Substitutions in an antibody Fv directed at a TfoX C-terminal domain-containing protein

Target, a TfoX C-terminal domain-containing protein: MGELSKLPNIGKIVEEQLNQVGIYTEEQLARLGSRQAWLKIQSIDSSACINRLMGLEGAIRKIKKTELPEDVKKELKEFYQEHKLPFY

Starting Fv, with heavy (H:) and light (L:) chains each numbered sequentially: VH: QVQLVQSGAEVKKPGASVKVSCKASGYTFTKYVINWMRQAPGQGLEWMGWIWIKKDKRTYADKFQGRVTFTLDTSISTAYMELSRLRSDDTAVYYCARQPEDSTEYRGRMIWGQGTLVTVSS VL: DVVMTQSPLSLPVTLGQPASISCRSSQSLLNSKGKNPLHWYLQKPGQSPQLLIYEASNRDSGVPDRFSGSGSGTDFTLKISRVEAEDVGVYYCMQIISGPKTFGQGTKLEIK

Folding the sequences together gives this model.
Amino acid sequence: MGELSKLPNIGKIVEEQLNQVGIYTEEQLARLGSRQAWLKIQSIDSSACINRLMGLEGAIRKIKKTELPEDVKKELKEFYQEHKLPFY
Amino acid sequence: QVQLVQSGAEVKKPGASVKVSCKASGYTFTKYVINWMRQAPGQGLEWMGWIWIKKDKRTYADKFQGRVTFTLDTSISTAYMELSRLRSDDTAVYYCARQPEDSTEYRGRMIWGQGTLVTVSS
Amino acid sequence: DVVMTQSPLSLPVTLGQPASISCRSSQSLLNSKGKNPLHWYLQKPGQSPQLLIYEASNRDSGVPDRFSGSGSGTDFTLKISRVEAEDVGVYYCMQIISGPKTFGQGTKLEIK
Repeated sequence: MGELSKLPNIGKIVEEQLNQVGIYTEEQLARLGSRQAWLKIQSIDSSACINRLMGLEGAIRKIKKTELPEDVKKELKEFYQEHKLPFY
Repeated sequence: QVQLVQSGAEVKKPGASVKVSCKASGYTFTKYVINWMRQAPGQGLEWMGWIWIKKDKRTYADKFQGRVTFTLDTSISTAYMELSRLRSDDTAVYYCARQPEDSTEYRGRMIWGQGTLVTVSS
Repeated sequence: DVVMTQSPLSLPVTLGQPASISCRSSQSLLNSKGKNPLHWYLQKPGQSPQLLIYEASNRDSGVPDRFSGSGSGTDFTLKISRVEAEDVGVYYCMQIISGPKTFGQGTKLEIK
């Protein structure tokens, strides 16, 4: 496993997808932000869900996605609803 | 029963436009995505794009960007595909297909219209 | 765009014999939910395509058990254990892992 899978909420599949879209390091992920990283993943995998977006934000903050502040969760849910694609 | 009924065959000259209709019945029209595909004679299927009815959003395949337009008349549960500046290689059967917008219930199933033959000849 | 490559393109088969169709994608179709959104359709002569197999290996309702799908990632196979006359038509694989949907070129199955 690479550097990214050592972060909270990021497993093997998520790390592979991040690498596939050019994100290899924690610094790169943090600089890009959860929203833009999620959009890049959705561009290669339309099944990217809200839990993936929250997981990325948690990874950047070094916390579990369930520990995200409620206002952050609300903002991420709004972003997800605005940018999600029809699945299939 | 869910059904998509398309308009009849058309013969067009190069440079003209064609508008194919796709009338839906048996389900809530606004809860779904409509895909458009085409199939040239003796050839495979080609995706042209989709319209996400609830969000009024359209995505066109790059090949058709600038020549194809998807429109709706929700009062009669009908989707339209218009293809402009027709060429002879646009001769094909055009299909609409219904797709759920939520993948949790959908197992790859689309419901297809019967197809509309568009022939482009001089 | 994800390129889907089918083989063979023409498949003459004797009634009662097995048939096998291959589909290969230019990128992995394994998505973040651990599924492969690779579907198989049959287009019988004069008809619209009908779903046979969804998510690589699951038969759609009403599809005979002589049809089976397998594979993951980039390599997928549709098998028919014993070909019947009603199986004649063109078989397509289709992927939906990302934005544009793409189809294989089609495999025309005929009884010889």

All structures and effects on binding described here were computed predictions, not measurements.

Trial 1. L:S32D and L:I96S were predicted to make the binder more potent than the starting design. L:Asp32 gave up the serine's side-chain hydrogen bonds to target Asp45 and Ser47, kept the backbone bond to Asp45, and formed a salt bridge with target Arg52. L:Ser96 lost a backbone bond to target Ser46, but still lay against target Tyr88 and now hydrogen-bonded to its backbone. Either new polar pairing could have helped, and the variant became the baseline.

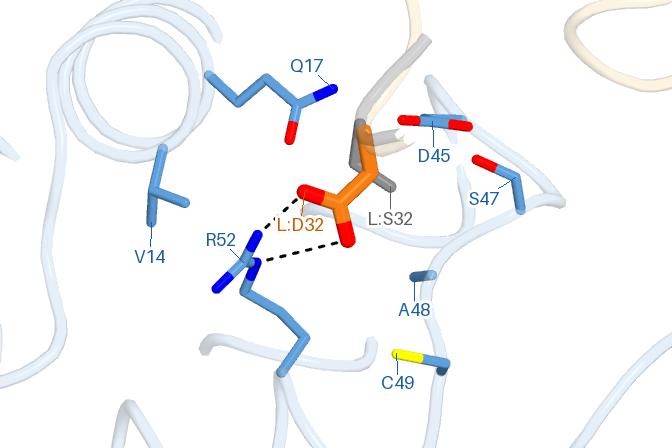
L:S32D near target Asp45, Ser47 and Arg52, with the old side chain gray, the new one orange and target residues blue. In every panel, a dashed line is a polar contact in that particular model; the text counts only contacts that most of the models share.

Trial 2. The H:K57R and L:D32Q variant was kept as the new baseline, with better predicted binding. H:Lys57 had made no lasting contact, whereas arginine, with its branched array of donors, hydrogen-bonded to the backbone of target Glu82 and Lys84. L:Gln32 exchanged the salt bridge for hydrogen bonds and packing with target Gln17 and Arg52. The two contributions could not be separated.

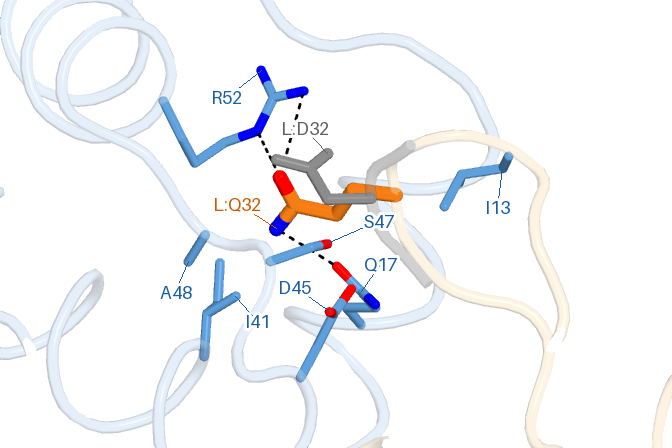
L:D32Q near target Gln17, Asp45 and Arg52.

Trial 3. With L:N31Y and L:K101I, predicted affinity fell far below the baseline. L:Asn31 had rested on target Ser47, and L:Lys101 on target Tyr88. The variant could not be placed reliably on the target, so crowding by the new ring or a poor fit of the branched isoleucine remained conjecture.

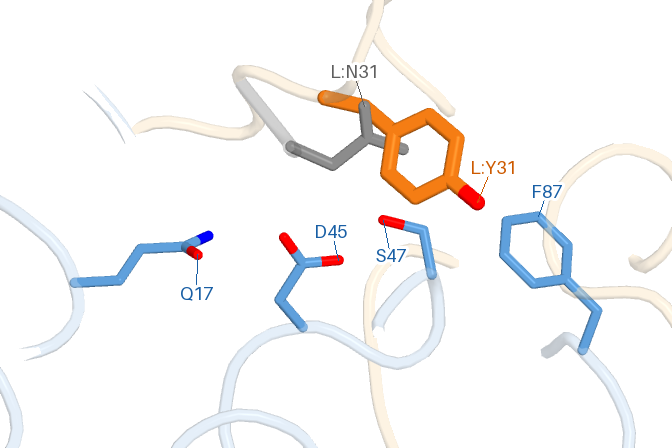
L:N31Y, laid onto the baseline pose, near target Asp45, Ser47 and Phe87.

Trial 4. H:Y106F and L:K33T appeared to matter little for predicted binding and were not kept. H:Phe106 retained the tyrosine's contact with target Phe87 and added Tyr88, while the shorter L:Thr33 only grazed target Ser47, against which lysine had packed. Either both changes were minor or they offset each other.

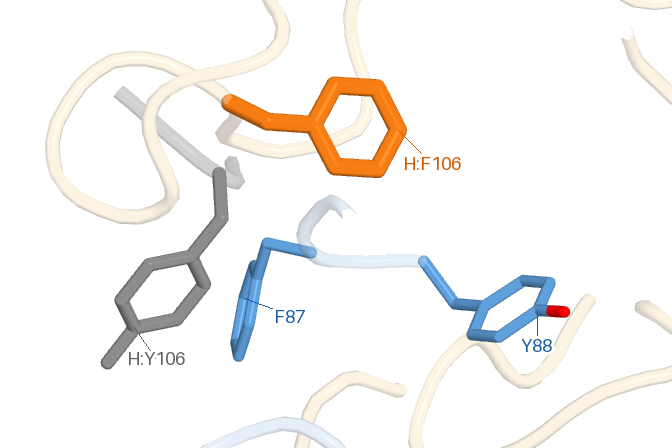
H:Y106F beside target Phe87 and Tyr88.

Trial 5. H:R57L and L:I97M were expected to leave binding much as it was, and the baseline stood. Leucine could not reproduce the arginine's hydrogen bonds to target Glu82 and Lys84, and merely brushed Leu85. L:Met97 preserved the main-chain bonds to target Ser46 and added packing on Asp45. The arginine's bonds thus seemed dispensable, or at least replaceable.

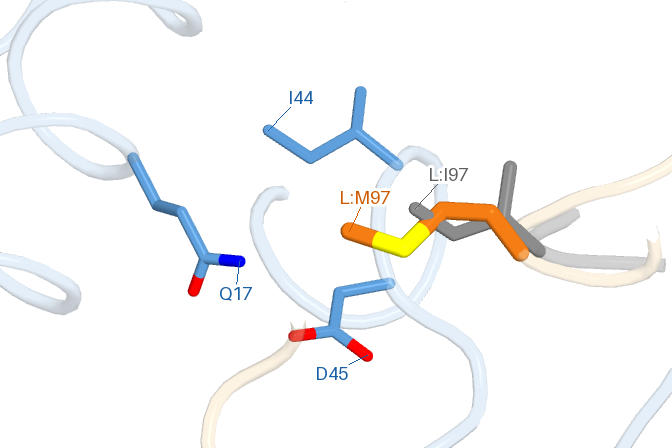
L:I97M near target Gln17, Ile44 and Asp45.

Trial 6. With H:R57Y and L:I97Y in place, the binder was predicted to bind far worse. The original residues had hydrogen-bonded to target Glu82 and Lys84, and to Ser46, respectively; the variant yielded no dependable pose. Since these positions had just accepted leucine and methionine, a rigid aromatic ring was plausibly too bulky for at least one.

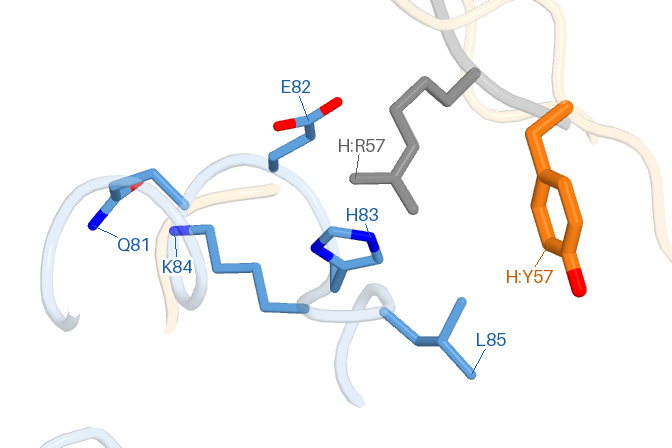
H:R57Y near target Glu82, Lys84 and Leu85.

Trial 7. H:V33L and L:K101Y rendered the binder more potent in prediction, and both entered the baseline. The longer H:Leu33 lay on target Pro86 as valine had, while L:Tyr101 touched target Tyr88 less than lysine had. Packing on target Phe87 and Tyr88 was redistributed: H:Trp47 and H:Trp50 lost contacts there, and H:Gln99, H:Pro100 and H:Asp102 gained them. The benefit may have come from this closer engagement of CDR-H3, though neither substitution could be credited alone.

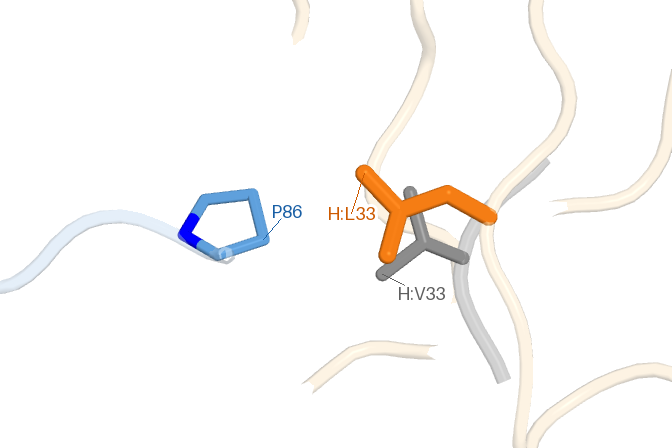
H:V33L beside target Pro86.

Trial 8. The H:W52V and L:S98L variant was dropped, its predicted binding being far worse. H:Trp52 had spanned target Lys84, Leu85 and Pro86, and L:Ser98 had sat against target Ile44. Valine could hardly cover the same surface as an indole ring, but without a trustworthy pose, crowding by the leucine could not be excluded.

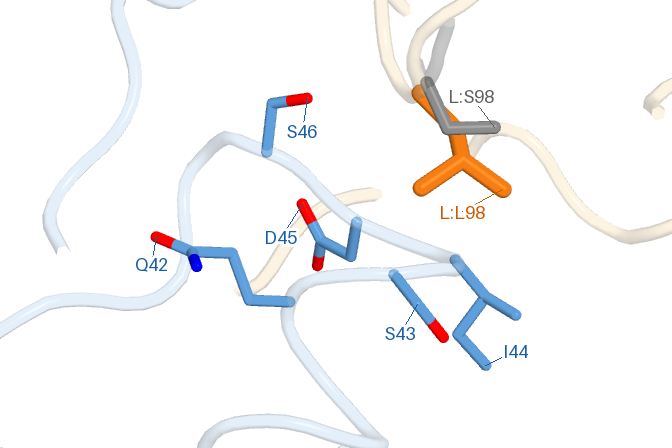
L:S98L, laid onto the baseline pose, near target Ser43, Ile44 and Asp45.

Trial 9. Next came H:L33N and L:S98T, which greatly lowered the computed affinity. L:Thr98 stayed on target Ile44 and added a hydrogen bond to the backbone of Ser43, but H:Asn33 lost the leucine's hold on target Pro86. The pose shifted, and H:Trp52 parted from target Lys84 and Leu85. A polar amide was probably a poor partner for the nonpolar proline ring, and the added hydrogen bond did not rescue the pair.

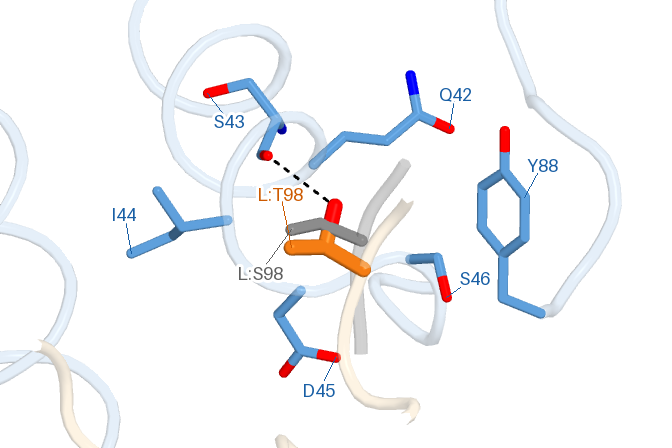
L:S98T near target Ser43, Ile44 and Ser46.

Trial 10. L:S96I and L:I97G appeared highly detrimental to predicted binding, and no reliable complex emerged. Restoring isoleucine at L:96 removed the hydroxyl that had bonded to the backbone of target Tyr88. Glycine at L:97 removed the side chain lying on target Asp45, and its flexibility may have loosened the main chain that paired with Ser46.

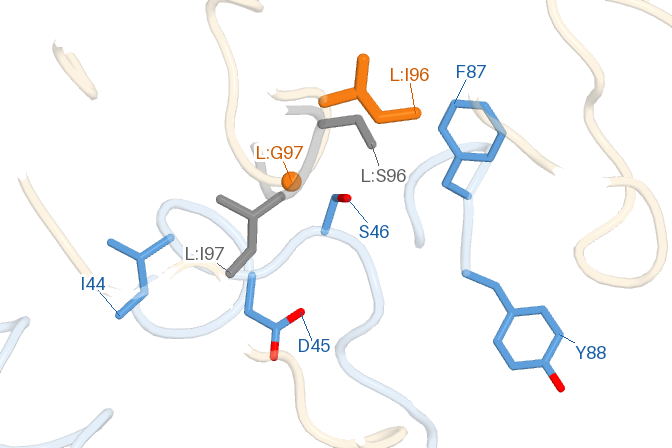
L:S96I and L:I97G near target Asp45, Ser46 and Tyr88.

Trial 11. H:M110Y and L:I97L were expected to compromise binding and were set aside. L:Leu97 reproduced the isoleucine's contacts with target Asp45 and Ser46. H:Tyr110 still met target Tyr88 but lacked the methionine's backbone hydrogen bond to it, and L:Gln32 lost its bond to target Gln17. This suggested, without proving, that the bulkier ring at H:110 had disturbed the fit.

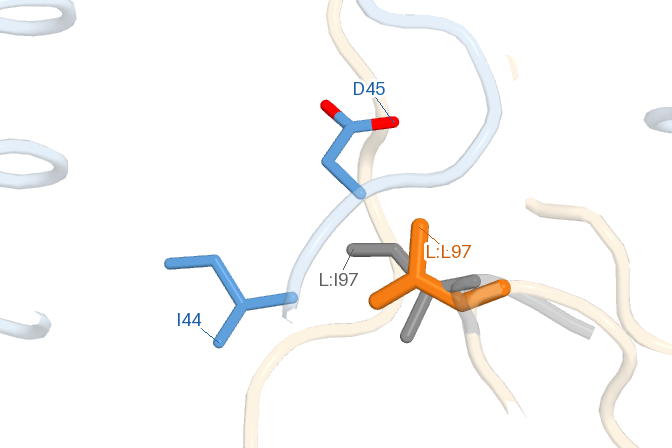
L:I97L beside target Ile44 and Asp45.

Trial 12. With H:R57K and L:Q32S, both returns to starting residues, predicted binding was about the same, and the baseline was retained. H:Arg57 by now only skimmed the target, as did lysine. L:Ser32 gave up the glutamine's contacts with target Gln17, Ala48 and Arg52, but kept the backbone bonds to Asp45 and Ser47 and added side-chain bonds to Ser47. One polar network apparently served as well as the other.

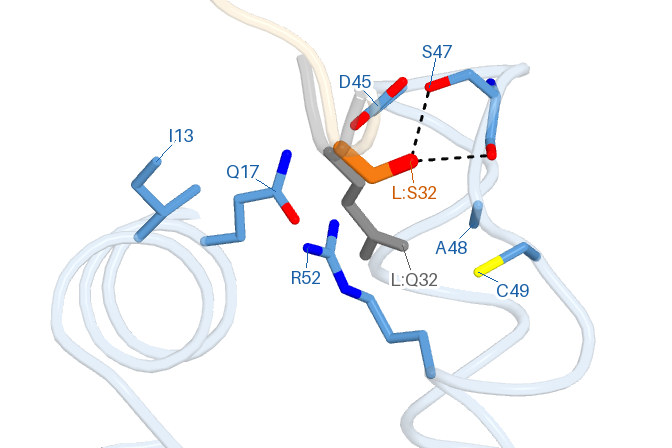
L:Q32S near target Gln17, Asp45, Ser47 and Arg52.

Trial 13. L:Q32R and L:H39M were predicted to render the binder much less potent. L:Arg32 lost the bond to target Gln17 and lay along Ser47, Ala48, Cys49 and Arg52, where like charges may have repelled. L:Met39 packed against target Tyr88 as histidine had, but the hydrogen bond from L:Ser96 to that residue disappeared. Either substitution could have contributed.

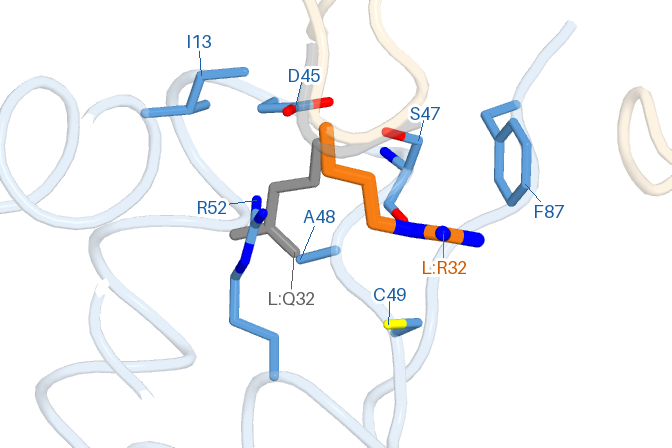
L:Q32R near target Ser47, Ala48, Cys49 and Arg52.

Trial 14. The H:D102L and L:Y101I variant was discarded for far weaker predicted binding. H:Leu102 scarcely reached target Phe87, on which aspartate had rested, although L:Ile101 met target Tyr88 more fully than tyrosine had. Despite some new contacts, H:Gln99 and H:Pro100 left Tyr88, and H:Glu101 lost its main-chain bond to Phe87. Greater hydrophobicity seemingly could not compensate for unseating CDR-H3.

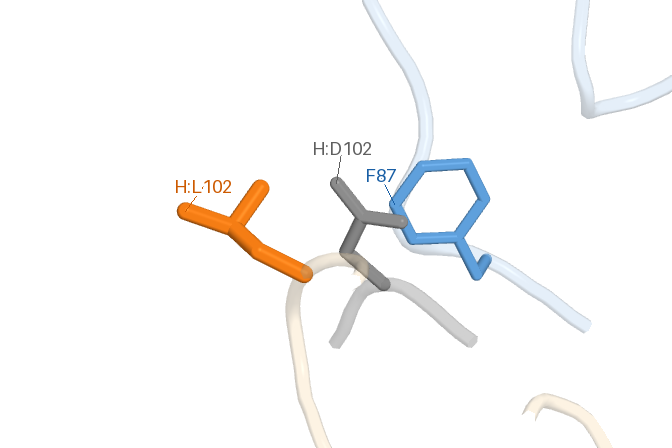
H:D102L beside target Phe87.

Trial 15. With H:R109W and L:S98Y, computed affinity dropped steeply from the baseline. H:Arg109 had made only glancing contact with target Tyr88, and L:Ser98 had adjoined target Ile44. The variant had no credible pose, so contacts could not explain the loss, though either large ring might have lacked room.

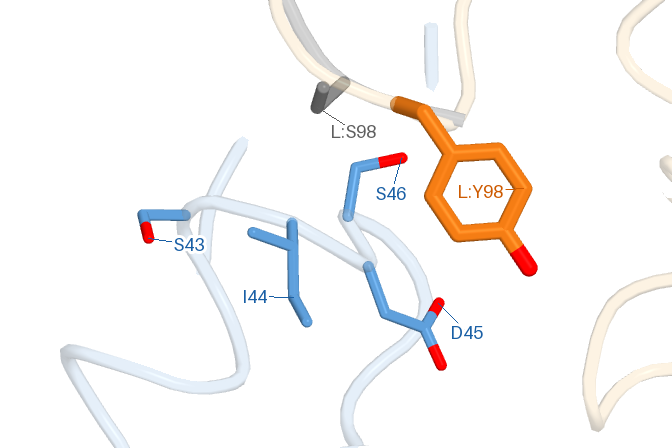
L:S98Y near target Ser43, Ile44, Asp45 and Ser46.

Trial 16. H:K55I and L:H39M appeared detrimental to predicted binding and were not adopted. H:Ile55 lost the lysine's faint contacts with target Gln81 and Lys84, while L:Met39 again replaced histidine against target Tyr88. Hydrogen bonds were even gained elsewhere, so the contacts offered little explanation. Both variants carrying L:Met39 had fared poorly, which made it suspect.

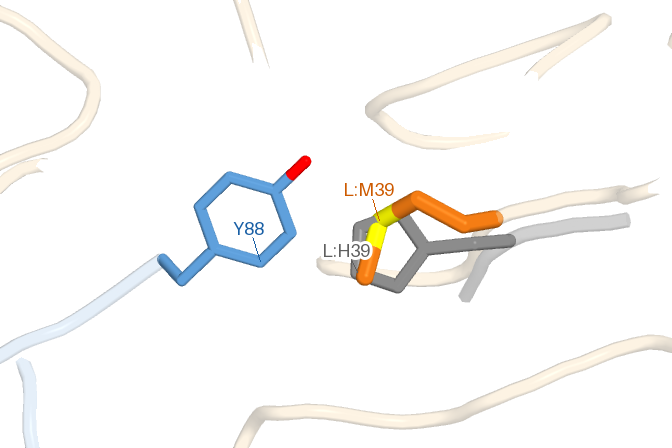
L:H39M beside target Tyr88.

The best design was that of trial 7, carrying H:V33L, H:K57R, L:S32Q, L:I96S and L:K101Y. It was predicted to bind far better than the start, with moderate confidence in its modelled interface.

Final Fv: VH: QVQLVQSGAEVKKPGASVKVSCKASGYTFTKYLINWMRQAPGQGLEWMGWIWIKKDRRTYADKFQGRVTFTLDTSISTAYMELSRLRSDDTAVYYCARQPEDSTEYRGRMIWGQGTLVTVSS VL: DVVMTQSPLSLPVTLGQPASISCRSSQSLLNQKGKNPLHWYLQKPGQSPQLLIYEASNRDSGVPDRFSGSGSGTDFTLKISRVEAEDVGVYYCMQSISGPYTFGQGTKLEIK

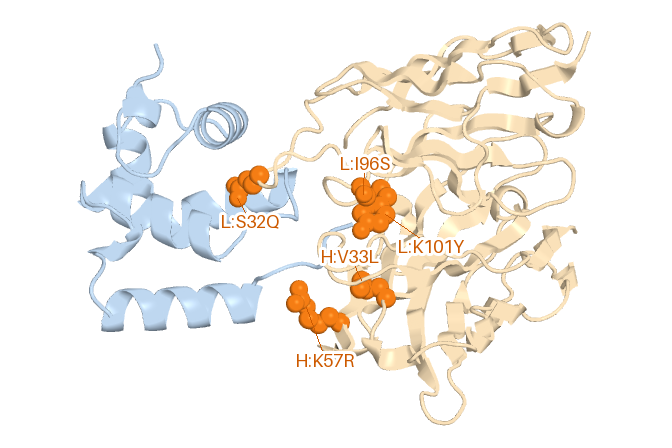
The final complex, with the target pale blue, the binder pale orange and side chains that differ from the start as orange spheres.

The predictions favored a binder that enclosed the target's terminal stretch, Lys84 to Tyr88. Target Pro86 was best met by nonpolar surfaces: aliphatic H:Leu33 and aromatic H:Trp50 and H:Trp52. Target Phe87 and Tyr88 were held by packing and main-chain bonds from H:Gln99 to H:Thr104 and the flexible H:Met110, together with L:His39 and a small hydroxyl-bearing residue at L:96. At a second patch, around target Ile44 to Arg52, they favored isoleucine or methionine at L:97 with its backbone paired to target Ser46, a small serine at L:98, and a neutral polar glutamine or serine at L:32.

Because substitutions came in pairs, the warnings were tentative. The predictions disfavored variants with a polar residue at H:33, a small one at H:52, arginine at L:32, methionine at L:39, glycine at L:97, isoleucine at L:96 or L:101, leucine at H:102, or a larger side chain at L:98. They also argued against new aromatic bulk at L:31, L:97, H:57, H:109 and H:110.